Client: The site I want to cover on this target is mostly greasy, but acidic and other polar groups sit at its edges. What does that ask of a binder?

Consultant: Two things at once. Nonpolar side chains must fill the greasy part closely enough to repay the loss of water, and polar or charged ones must meet the edge groups, which pay a price if they are buried without a partner.

Client: The target is a Bet v I/major latex protein family member from Apioideae, the plant group that includes celery and carrot, and the chain may be only one domain of it.
Target sequence: MFGTLSGELEVNAPASALWEVYGSLQLAAIVEKGFTDVLEKIEVVEGDGSVGTVLDIVYRPGVAPFPSYKEKFITIDNEKRIKETLAVEGGYLEMGFDRFFVRLEIIEKDEKSSITRATIEYELKEESAANVSMVSIDALMGIMSIANAHILAKTN
The binder is a nanobody of 122 residues, numbered straight along the chain rather than by an antibody scheme.
Starting binder sequence: QVQLVESGGGLVQAGGSLRLSCAASGRTSSIVAMGWFRQAPGKERDIVAAIFWGGDITYYADSVKGRFTISRDNAKNTVYLQMNSLKPEDTAVYYCNAARGPFMYYEGYSSWGQGTQVTVSS

Modelled complex:
Amino acid sequence: MFGTLSGELEVNAPASALWEVYGSLQLAAIVEKGFTDVLEKIEVVEGDGSVGTVLDIVYRPGVAPFPSYKEKFITIDNEKRIKETLAVEGGYLEMGFDRFFVRLEIIEKDEKSSITRATIEYELKEESAANVSMVSIDALMGIMSIANAHILAKTN
Amino acid sequence: QVQLVESGGGLVQAGGSLRLSCAASGRTSSIVAMGWFRQAPGKERDIVAAIFWGGDITYYADSVKGRFTISRDNAKNTVYLQMNSLKPEDTAVYYCNAARGPFMYYEGYSSWGQGTQVTVSS
Repeated sequence: MFGTLSGELEVNAPASALWEVYGSLQLAAIVEKGFTDVLEKIEVVEGDGSVGTVLDIVYRPGVAPFPSYKEKFITIDNEKRIKETLAVEGGYLEMGFDRFFVRLEIIEKDEKSSITRATIEYELKEESAANVSMVSIDALMGIMSIANAHILAKTN
Repeated sequence: QVQLVESGGGLVQAGGSLRLSCAASGRTSSIVAMGWFRQAPGKERDIVAAIFWGGDITYYADSVKGRFTISRDNAKNTVYLQMNSLKPEDTAVYYCNAARGPFMYYEGYSSWGQGTQVTVSS
């Protein structure tokens, strides 16, 4: 089965300020510190934040249905302000997902305001269809909320 | 909009058994995981057991493996914790958590019950 979910936040920050964080490893650092109830750590296991970077996202025991997963940065488009990642090991792949893909977009509204958008695209094996319940935009909405608040605090 | 009611706590002798229940009501269709946490006096709230709807994947803390069993009844929106071979160190307030996303204990996306006291006498 295939599916797509999206969520957006409006934020009174310039698109360039948001992209400095979203398009780099700064986002991972903010997320690691902002979600300590859920995350044990986020490690860079390969790369420097450019395309090909692999992160290992490690959960606290018992909080998630898997202990960790790895995601790889497959697109960082500085002109369009798009970052795309793909699950490449563990976690979602062990739950029967053939593909688990995330797109983060910074959309300029005007000189001082923007929209941050997260999209999940997935392919799930039919025999694992019950695991569709593990696909939720809520975690990405939380990530964007924390990152946007951090960025606003720096620009004021 | 999810309400959780725990029941089944009480006083029991060491070696005894209790069964905790957590009944969910309200917007229960969004629940994808439920679990039990406990807090002893002067300690932080710790996870005991969890069950995730996808594949009925279960987790148990090392201190309770082999003694406690988590299960669910989908028709009743209820999760149970069967606690066998109870020890005085199991004495705590037990809290139910229900998650609306893939993560337990996540602020804003999970709900807590009010807790039920379990006391194990030696």

Consultant: Keep one caution in mind: the structures and the effects on binding are all computed, and however sensible they look, nothing here has been measured. In the starting model, the CDR3 loop and parts of CDR2 cover target residues V63, A64 and P65, with the target's acids D37 and D138 nearby.

Client: Start in CDR3, with P to A at position 102. The proline only grazes the target's V63, A64, P65, M134 and S136. Should I prioritize this substitution when choosing which binders to make?

Consultant: No, deprioritize it; predicted binding falls, and the starting design stays the best so far. The model can't settle where A102 sits. Alanine is smaller than proline, so it probably offers this mostly nonpolar patch even less surface.

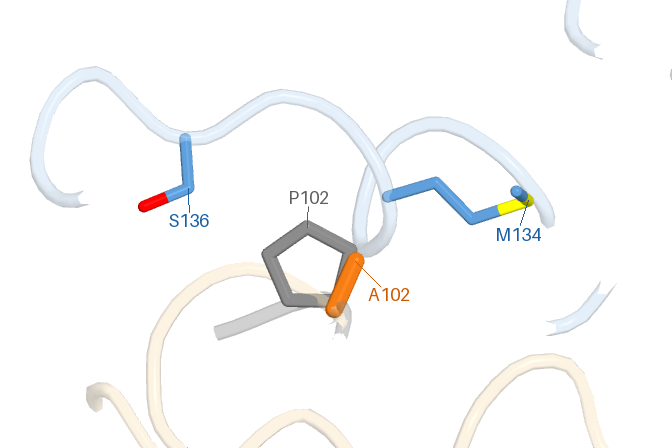
P to A at position 102, with the old side chain in gray, the new one in orange, and target residues M134 and S136 in blue. Only one of the repeated predictions is pictured each time, with dashes for its possible hydrogen bonds; the text counts only contacts that most of the models share.

Client: Next, a double mutant: I to L at position 57 in CDR2, where isoleucine packs against the target's M95, and Y to P at position 106 in CDR3, where tyrosine lies on F35 and V38. Would it bind weaker than the best design so far, or stronger?

Consultant: Weaker, most likely, and by a large margin in the predictions. Neither new residue is placed with confidence. Proline has no aromatic ring to lay on F35 and V38, which may matter, but the pair can't be separated.

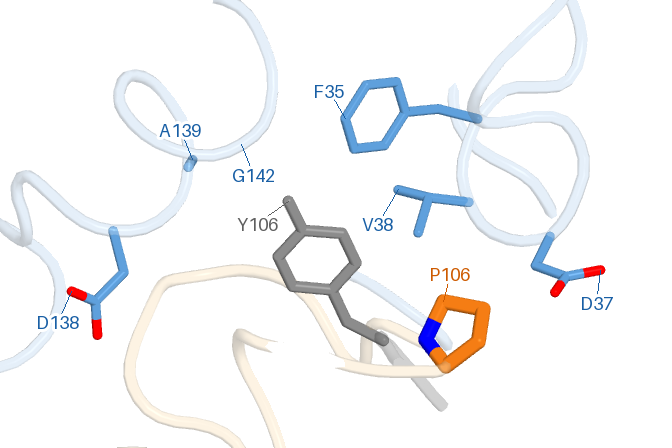
Y to P at position 106, shown with target residues F35, D37, V38, D138, A139 and G142.

Client: Back to position 102, now P to M, together with M to L at position 104. Proline 102 has only those grazing contacts; M104 pairs backbone to backbone with the target's V63 and also packs on it. Does this make a weaker binder?

Consultant: No, a much stronger one by prediction, and this mutant becomes the best design so far. M102 now packs on the target's Y59, P65, F66 and Y92, while L104 keeps the backbone pairing. A long, nonpolar side chain plausibly suits that greasy patch, though the two substitutions share the credit.

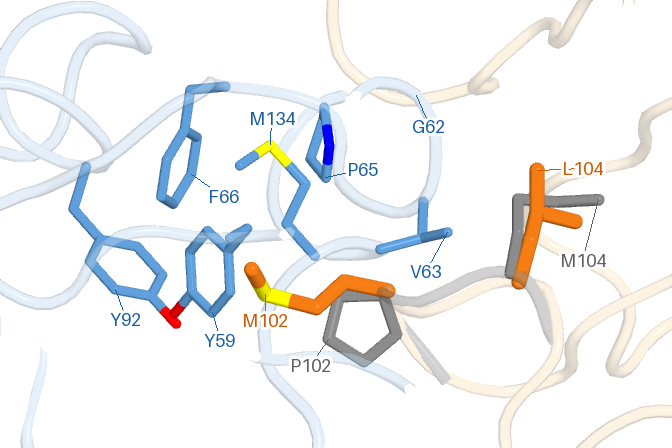
P to M at position 102 and M to L at position 104, shown with target residues Y59, G62, V63, P65, F66, Y92 and M134.

Client: On that design, take G to N at position 101 and E to K at position 107, both in CDR3. G101 just brushes the target's S136, and E107 has no lasting contact. Say whether the pair raises binding.

Consultant: It does, in the predictions, and the mutant is carried forward as the best design so far. N101 comes near S136 and D138, and the backbone of K107 hydrogen-bonds to D37. The side chain of Y106 also gains a hydrogen bond to the backbone of D138, while M102 loses its contact with Y92. Replacing a negative charge with a positive one near D37 may help, but nothing here isolates either substitution.

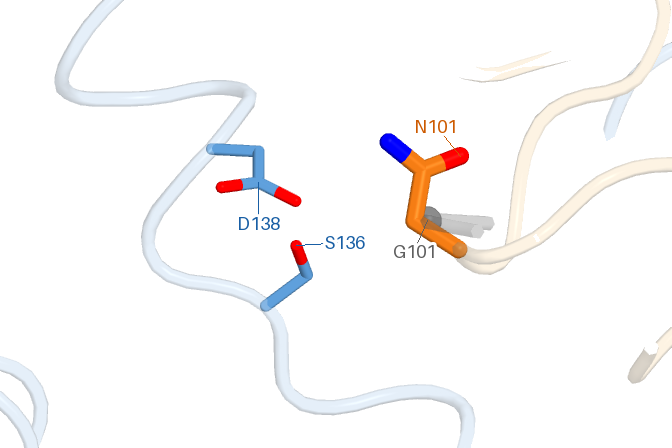
G to N at position 101, shown with target residues S136 and D138.

Client: Y to H at position 109, late in CDR3, on its own. The tyrosine packs on the target's D138. Should I prioritize it?

Consultant: Yes, prioritize it; binding is predicted to rise, and this becomes the best design so far. H109 still packs on D138 and now hydrogen-bonds to it as well. Histidine is polar and can carry positive charge, which probably suits an acid better. M102 regains Y92, and Y106 now packs on D138.

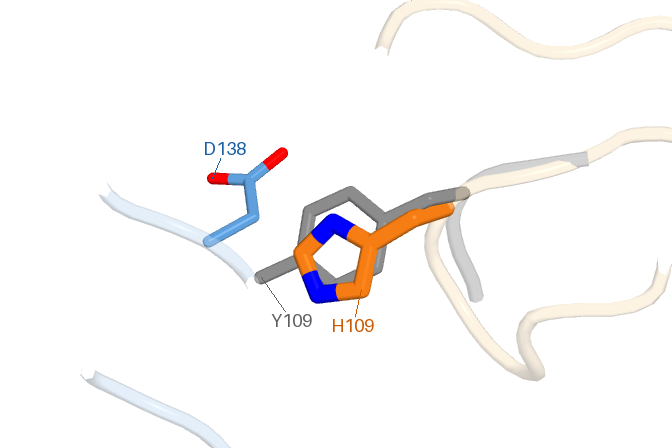
Y to H at position 109, shown with target residue D138.

Client: Now Y to Q at position 59 in CDR2, where the binder's tyrosine packs on the target's P61 and G62, plus M to I at position 102, where methionine reaches the target's Y59, P65, F66, Y92 and M134. Weaker than the best design so far, or stronger?

Consultant: Weaker, most likely, with a large predicted drop, so the best design stands. Neither replacement settles into a trusted position. Isoleucine is nonpolar too, but shorter and branched, so it may not reach as far as methionine; glutamine gives up an aromatic ring. Which one does the harm is unresolved.

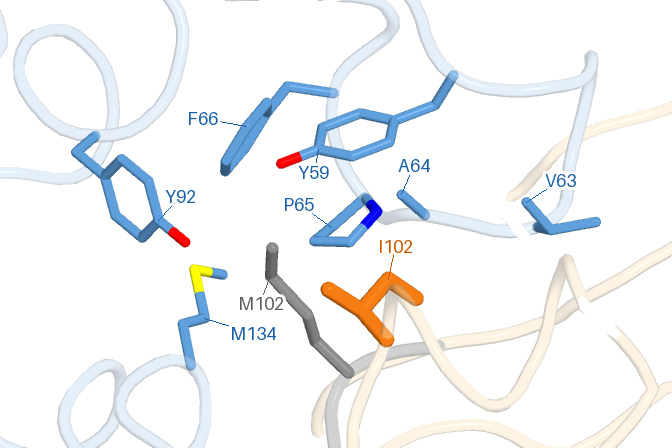
M to I at position 102, laid onto the earlier design's pose, with target residues Y59, V63, A64, P65, F66, Y92 and M134.

Client: G to D at position 54 in CDR2, where glycine skims N131 and M134, with L to M at position 104, where leucine pairs with V63 through the backbone and packs on it. Does this make a weaker binder?

Consultant: Yes, much weaker by prediction, and the best design is unchanged. D54 packs on N131, and M104 keeps the backbone pairing but loses the packing on V63. Contacts also vanish elsewhere: V32 with S133, N101 with D138, and Y105 with R60. A new negative charge may sit poorly near D138, but the blame can't be divided.

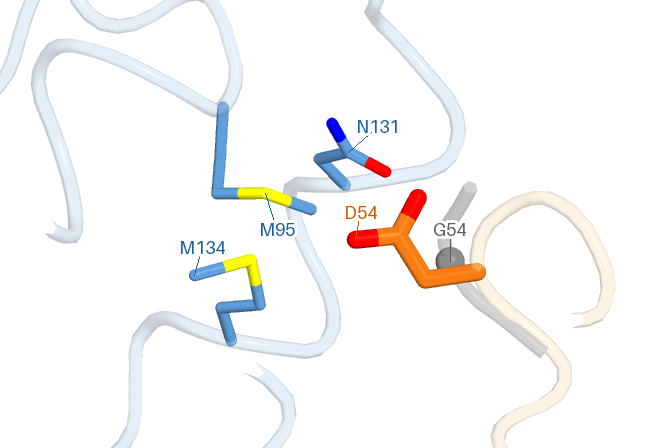
G to D at position 54, shown with target residues M95, N131 and M134.

Client: Two nonpolar trims in CDR3: M to L at position 102, with the same five contacts as before, and F to V at position 103, where phenylalanine packs on the target's V38, Y59, A64 and A139. Say whether they raise binding.

Consultant: They don't; predicted binding drops sharply, and the mutant is set aside. L102 loses the target's Y59 and V103 loses A139, while Y105 and Y106 give up contacts with R60 and V38. N101 still packs on D138 but no longer hydrogen-bonds to it. Both new side chains are smaller, so the greasy surface is probably less well filled.

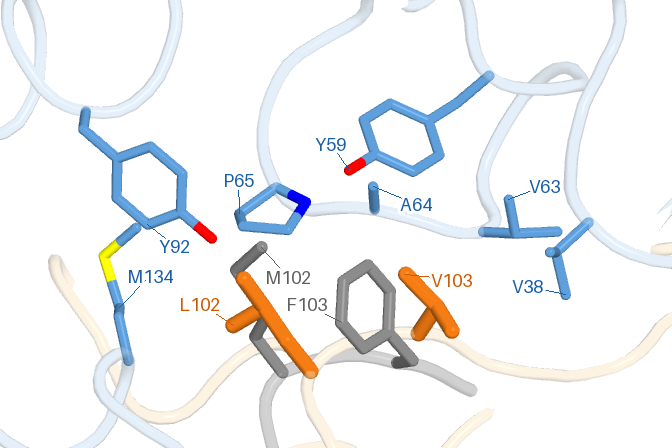
M to L at position 102 and F to V at position 103, shown with target residues V38, Y59, V63, A64, P65, Y92 and M134.

Client: N to K at position 101 and H to A at position 109. In the best design so far, both old residues hydrogen-bond to the target's D138. Should I prioritize this pair?

Consultant: No, deprioritize it; a large loss is predicted, and the best design stays. K101 does form a salt bridge with D138 and packs on S136, but A109 touches nothing steadily. M102, F103 and L104 each lose a packing contact too. Alanine can't replace histidine's polar contact, and the new salt bridge evidently doesn't make up the difference.

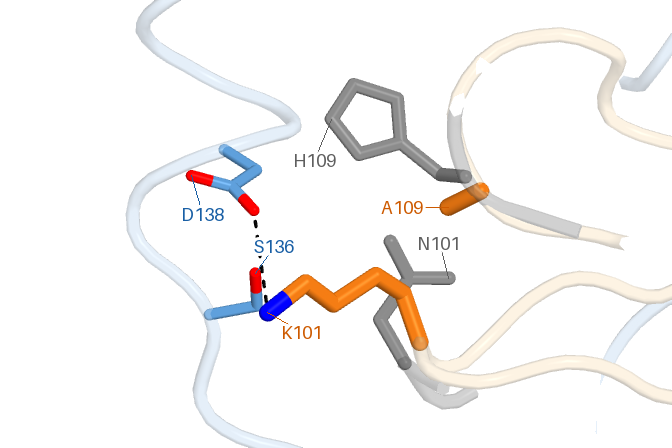
N to K at position 101 and H to A at position 109, shown with target residues S136 and D138.

Client: I to E at position 57, where isoleucine packs on P65 and M95, with Y to Q at position 106, where tyrosine packs on F35, V38 and D138 and its side chain bonds to the D138 backbone. Weaker or stronger?

Consultant: Weaker, most likely, and far so in the predictions; the best design holds. E57 merely grazes P65 and M95, and Q106 keeps only V38. N101 loses its bond to D138, and M102 loses the target's Y59 and Y92. A charged side chain is a likely misfit against nonpolar P65 and M95, though both substitutions could contribute.

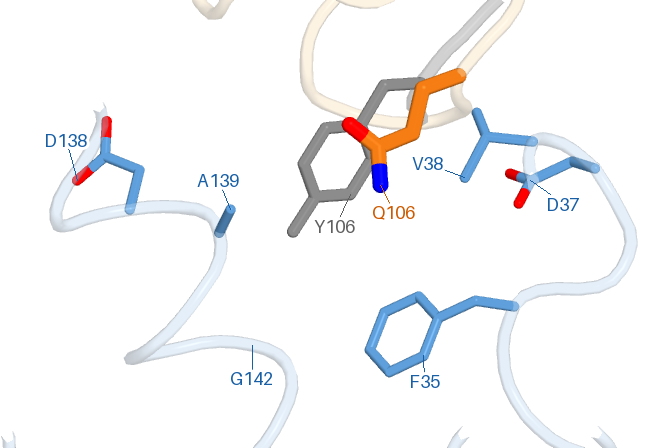
Y to Q at position 106, shown with target residues F35, D37, V38, D138, A139 and G142.

Client: F to R at position 52 in CDR2, alone. The phenylalanine packs on the target's V63, A64 and P65. Does it make a weaker binder?

Consultant: Yes, much weaker by prediction, so it isn't kept. The model offers no reliable position for R52. Swapping an aromatic ring for a positive charge against three nonpolar residues is the likely trouble.

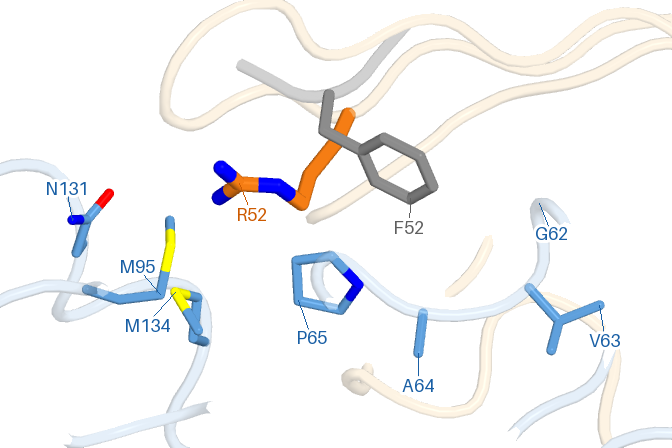
F to R at position 52, shown with target residues G62, V63, A64, P65, M95, N131 and M134.

Client: N to K at position 101 again, this time by itself, giving up asparagine's hydrogen bond to D138. Say whether it raises binding.

Consultant: It doesn't; predicted binding falls steeply, and the best design is unchanged. So lysine is predicted to hurt here even with H109 intact. K101 isn't placed confidently, and the contacts don't explain why a positive charge near an acid does so badly.

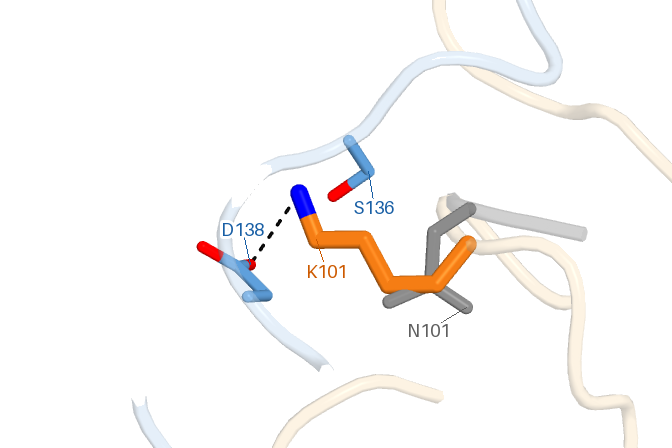
N to K at position 101 as a single substitution, shown with target residues S136 and D138.

Client: Y to T at position 59, where tyrosine packs on P61 and G62, plus F to L at position 103, where phenylalanine covers the target's V38, Y59, A64 and A139. Should I prioritize them?

Consultant: No, deprioritize them; the predicted loss is large, and the mutant is dropped. T59 hydrogen-bonds to the backbone of G62 but loses P61, and L103 loses A139. N101, L104 and Y105 also lose contacts, with D138, V63 and R60. Both substitutions remove an aromatic ring, which probably costs nonpolar contact.

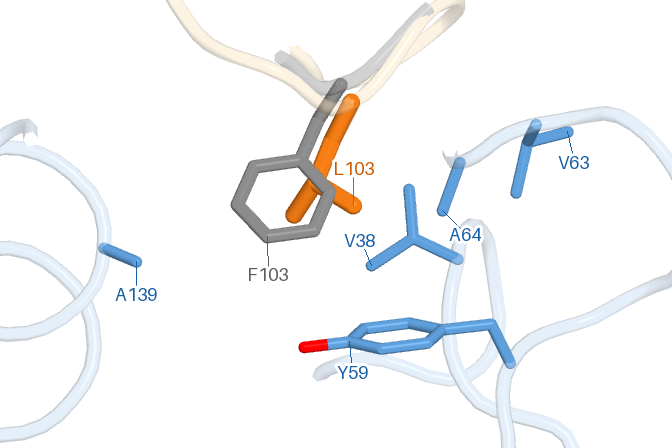
F to L at position 103, shown with target residues V38, Y59, V63, A64 and A139.

Client: F to L at position 52, from its packing on V63, A64 and P65, and Y to R at position 106, from F35, V38 and D138. Weaker or stronger?

Consultant: Weaker, most likely, again by a wide predicted margin, and the best design stays. Neither new side chain has a dependable position. Each change removes an aromatic ring from a nonpolar contact, but their shares can't be told apart.

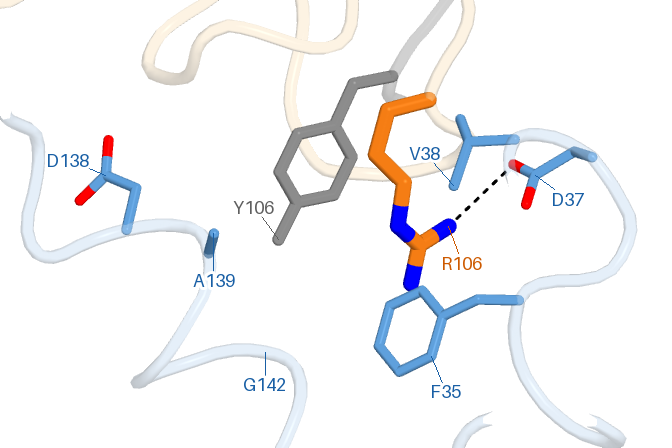
Y to R at position 106, shown with target residues F35, D37, V38, D138, A139 and G142.

Client: L to V at position 104, alone. The leucine packs on the target's V63 and pairs with its backbone. Does this make a weaker binder?

Consultant: Yes, far weaker in the predictions, so leucine stays. The backbone pairing survives, but the packing on V63 goes, as do N101's and Y106's hydrogen bonds to D138 and Y105's contact with R60. Valine is shorter, and probably reaches V63 less well.

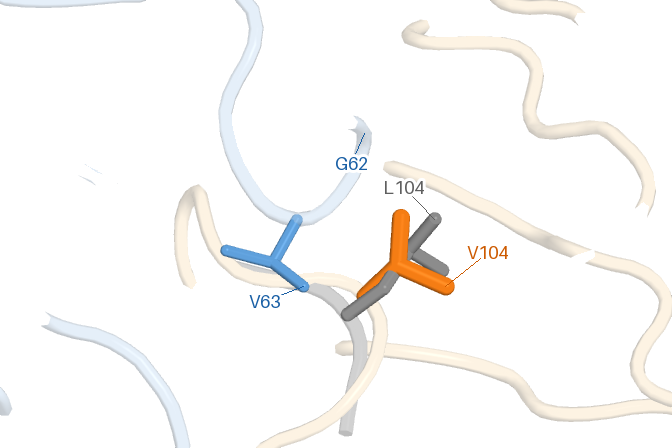
L to V at position 104, shown with target residues G62 and V63.

Client: N to Q at position 101, from its hydrogen bond to D138, and K to Q at position 107, where lysine packs on D37 and its backbone bonds to it. Say whether this raises binding.

Consultant: It doesn't; a large drop is predicted, and the best design is kept. Q101 packs on D138 without the hydrogen bond, and Q107 scarcely meets D37. M102, F103 and Y106 lose contacts as well. Losing a positive charge beside D37 may contribute, but the two substitutions aren't separated.

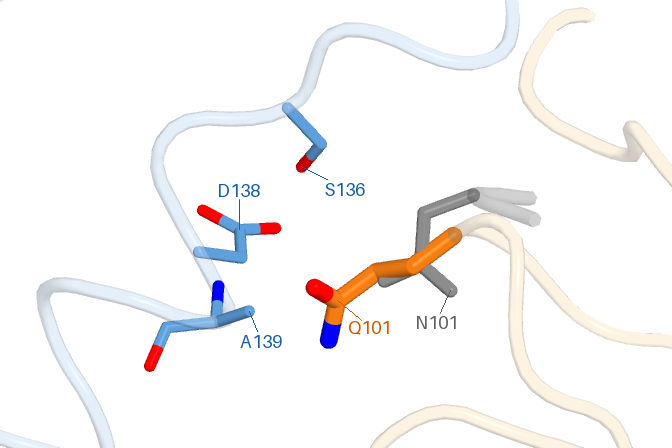
N to Q at position 101, shown with target residues S136, D138 and A139.

Client: V to N at position 32 in CDR1, where valine packs on S133, and G to K at position 54, where glycine skims N131 and M134. Should I prioritize this pair?

Consultant: No, deprioritize it; binding is predicted to fall, though less steeply than in the previous mutant. N32 gains hydrogen bonds to S133 and its backbone, and R100 gains a salt bridge with D138. K54 has no steady contact, and Y106 stops packing on D138. On balance, the contacts don't explain the decline.

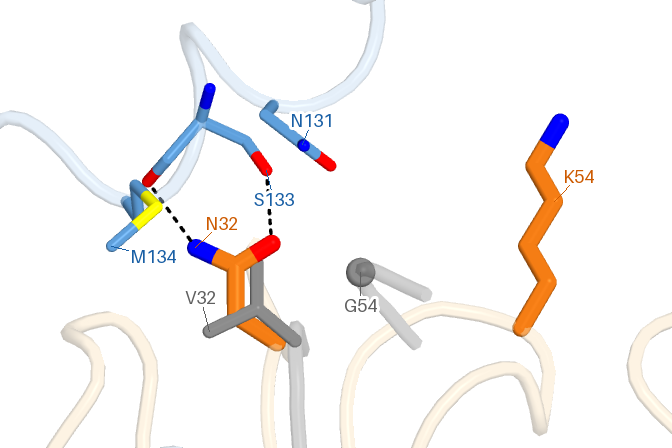
V to N at position 32 and G to K at position 54, shown with target residues N131, S133 and M134.

Client: Which design does that leave on top?

Consultant: The one with N101, M102, L104, K107 and H109, predicted to bind far better than the start, with a confidently modelled interface.
Final binder sequence: QVQLVESGGGLVQAGGSLRLSCAASGRTSSIVAMGWFRQAPGKERDIVAAIFWGGDITYYADSVKGRFTISRDNAKNTVYLQMNSLKPEDTAVYYCNAARNMFLYYKGHSSWGQGTQVTVSS

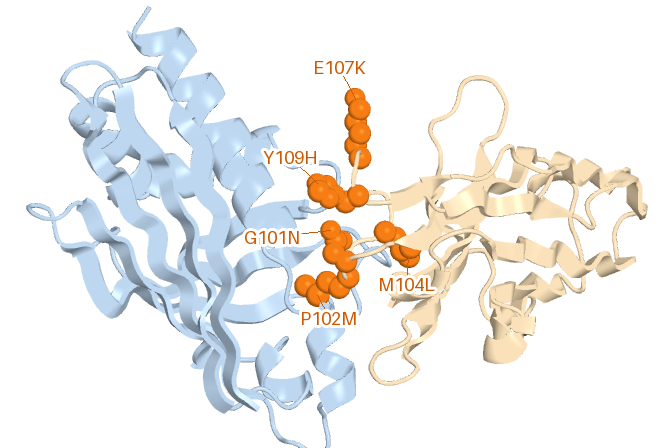
The whole final complex, with the target in pale blue, the binder in pale orange, and the side chains that differ from the start as orange spheres.

Client: So what does this target want from a binder?

Consultant: The predictions favor a nonpolar core with polar contacts at its rim. At position 102, they favor methionine, set against the target's Y59, P65, F66, Y92 and M134; alanine did worse than proline, and isoleucine and leucine fell short of methionine, each alongside another change. At 104, keep leucine on V63: valine alone is predicted to cost a lot.

Keep the aromatic rings too. F52 belongs on V63, A64 and P65, where arginine alone fared badly. F103, Y106 and the binder's Y59 also look worth keeping, though their replacements were only tried in pairs. The same doubt covers I57, where nonpolar contact with P65 and M95 seems wise, and V32 and G54, where no tested change helped.

At the rim, H109 facing D138 has the clearest support, since that substitution was made alone. N101 also suits D138, and lysine there is predicted to hurt on its own. K107 near D37 looks favorable, but it arrived with N101 and was only removed alongside it.

Avoid charge against the greasy patch, shortened side chains at 102 and 104, and the assumption that one more salt bridge or hydrogen bond means tighter binding. Several mutants gained one and were still predicted to bind worse.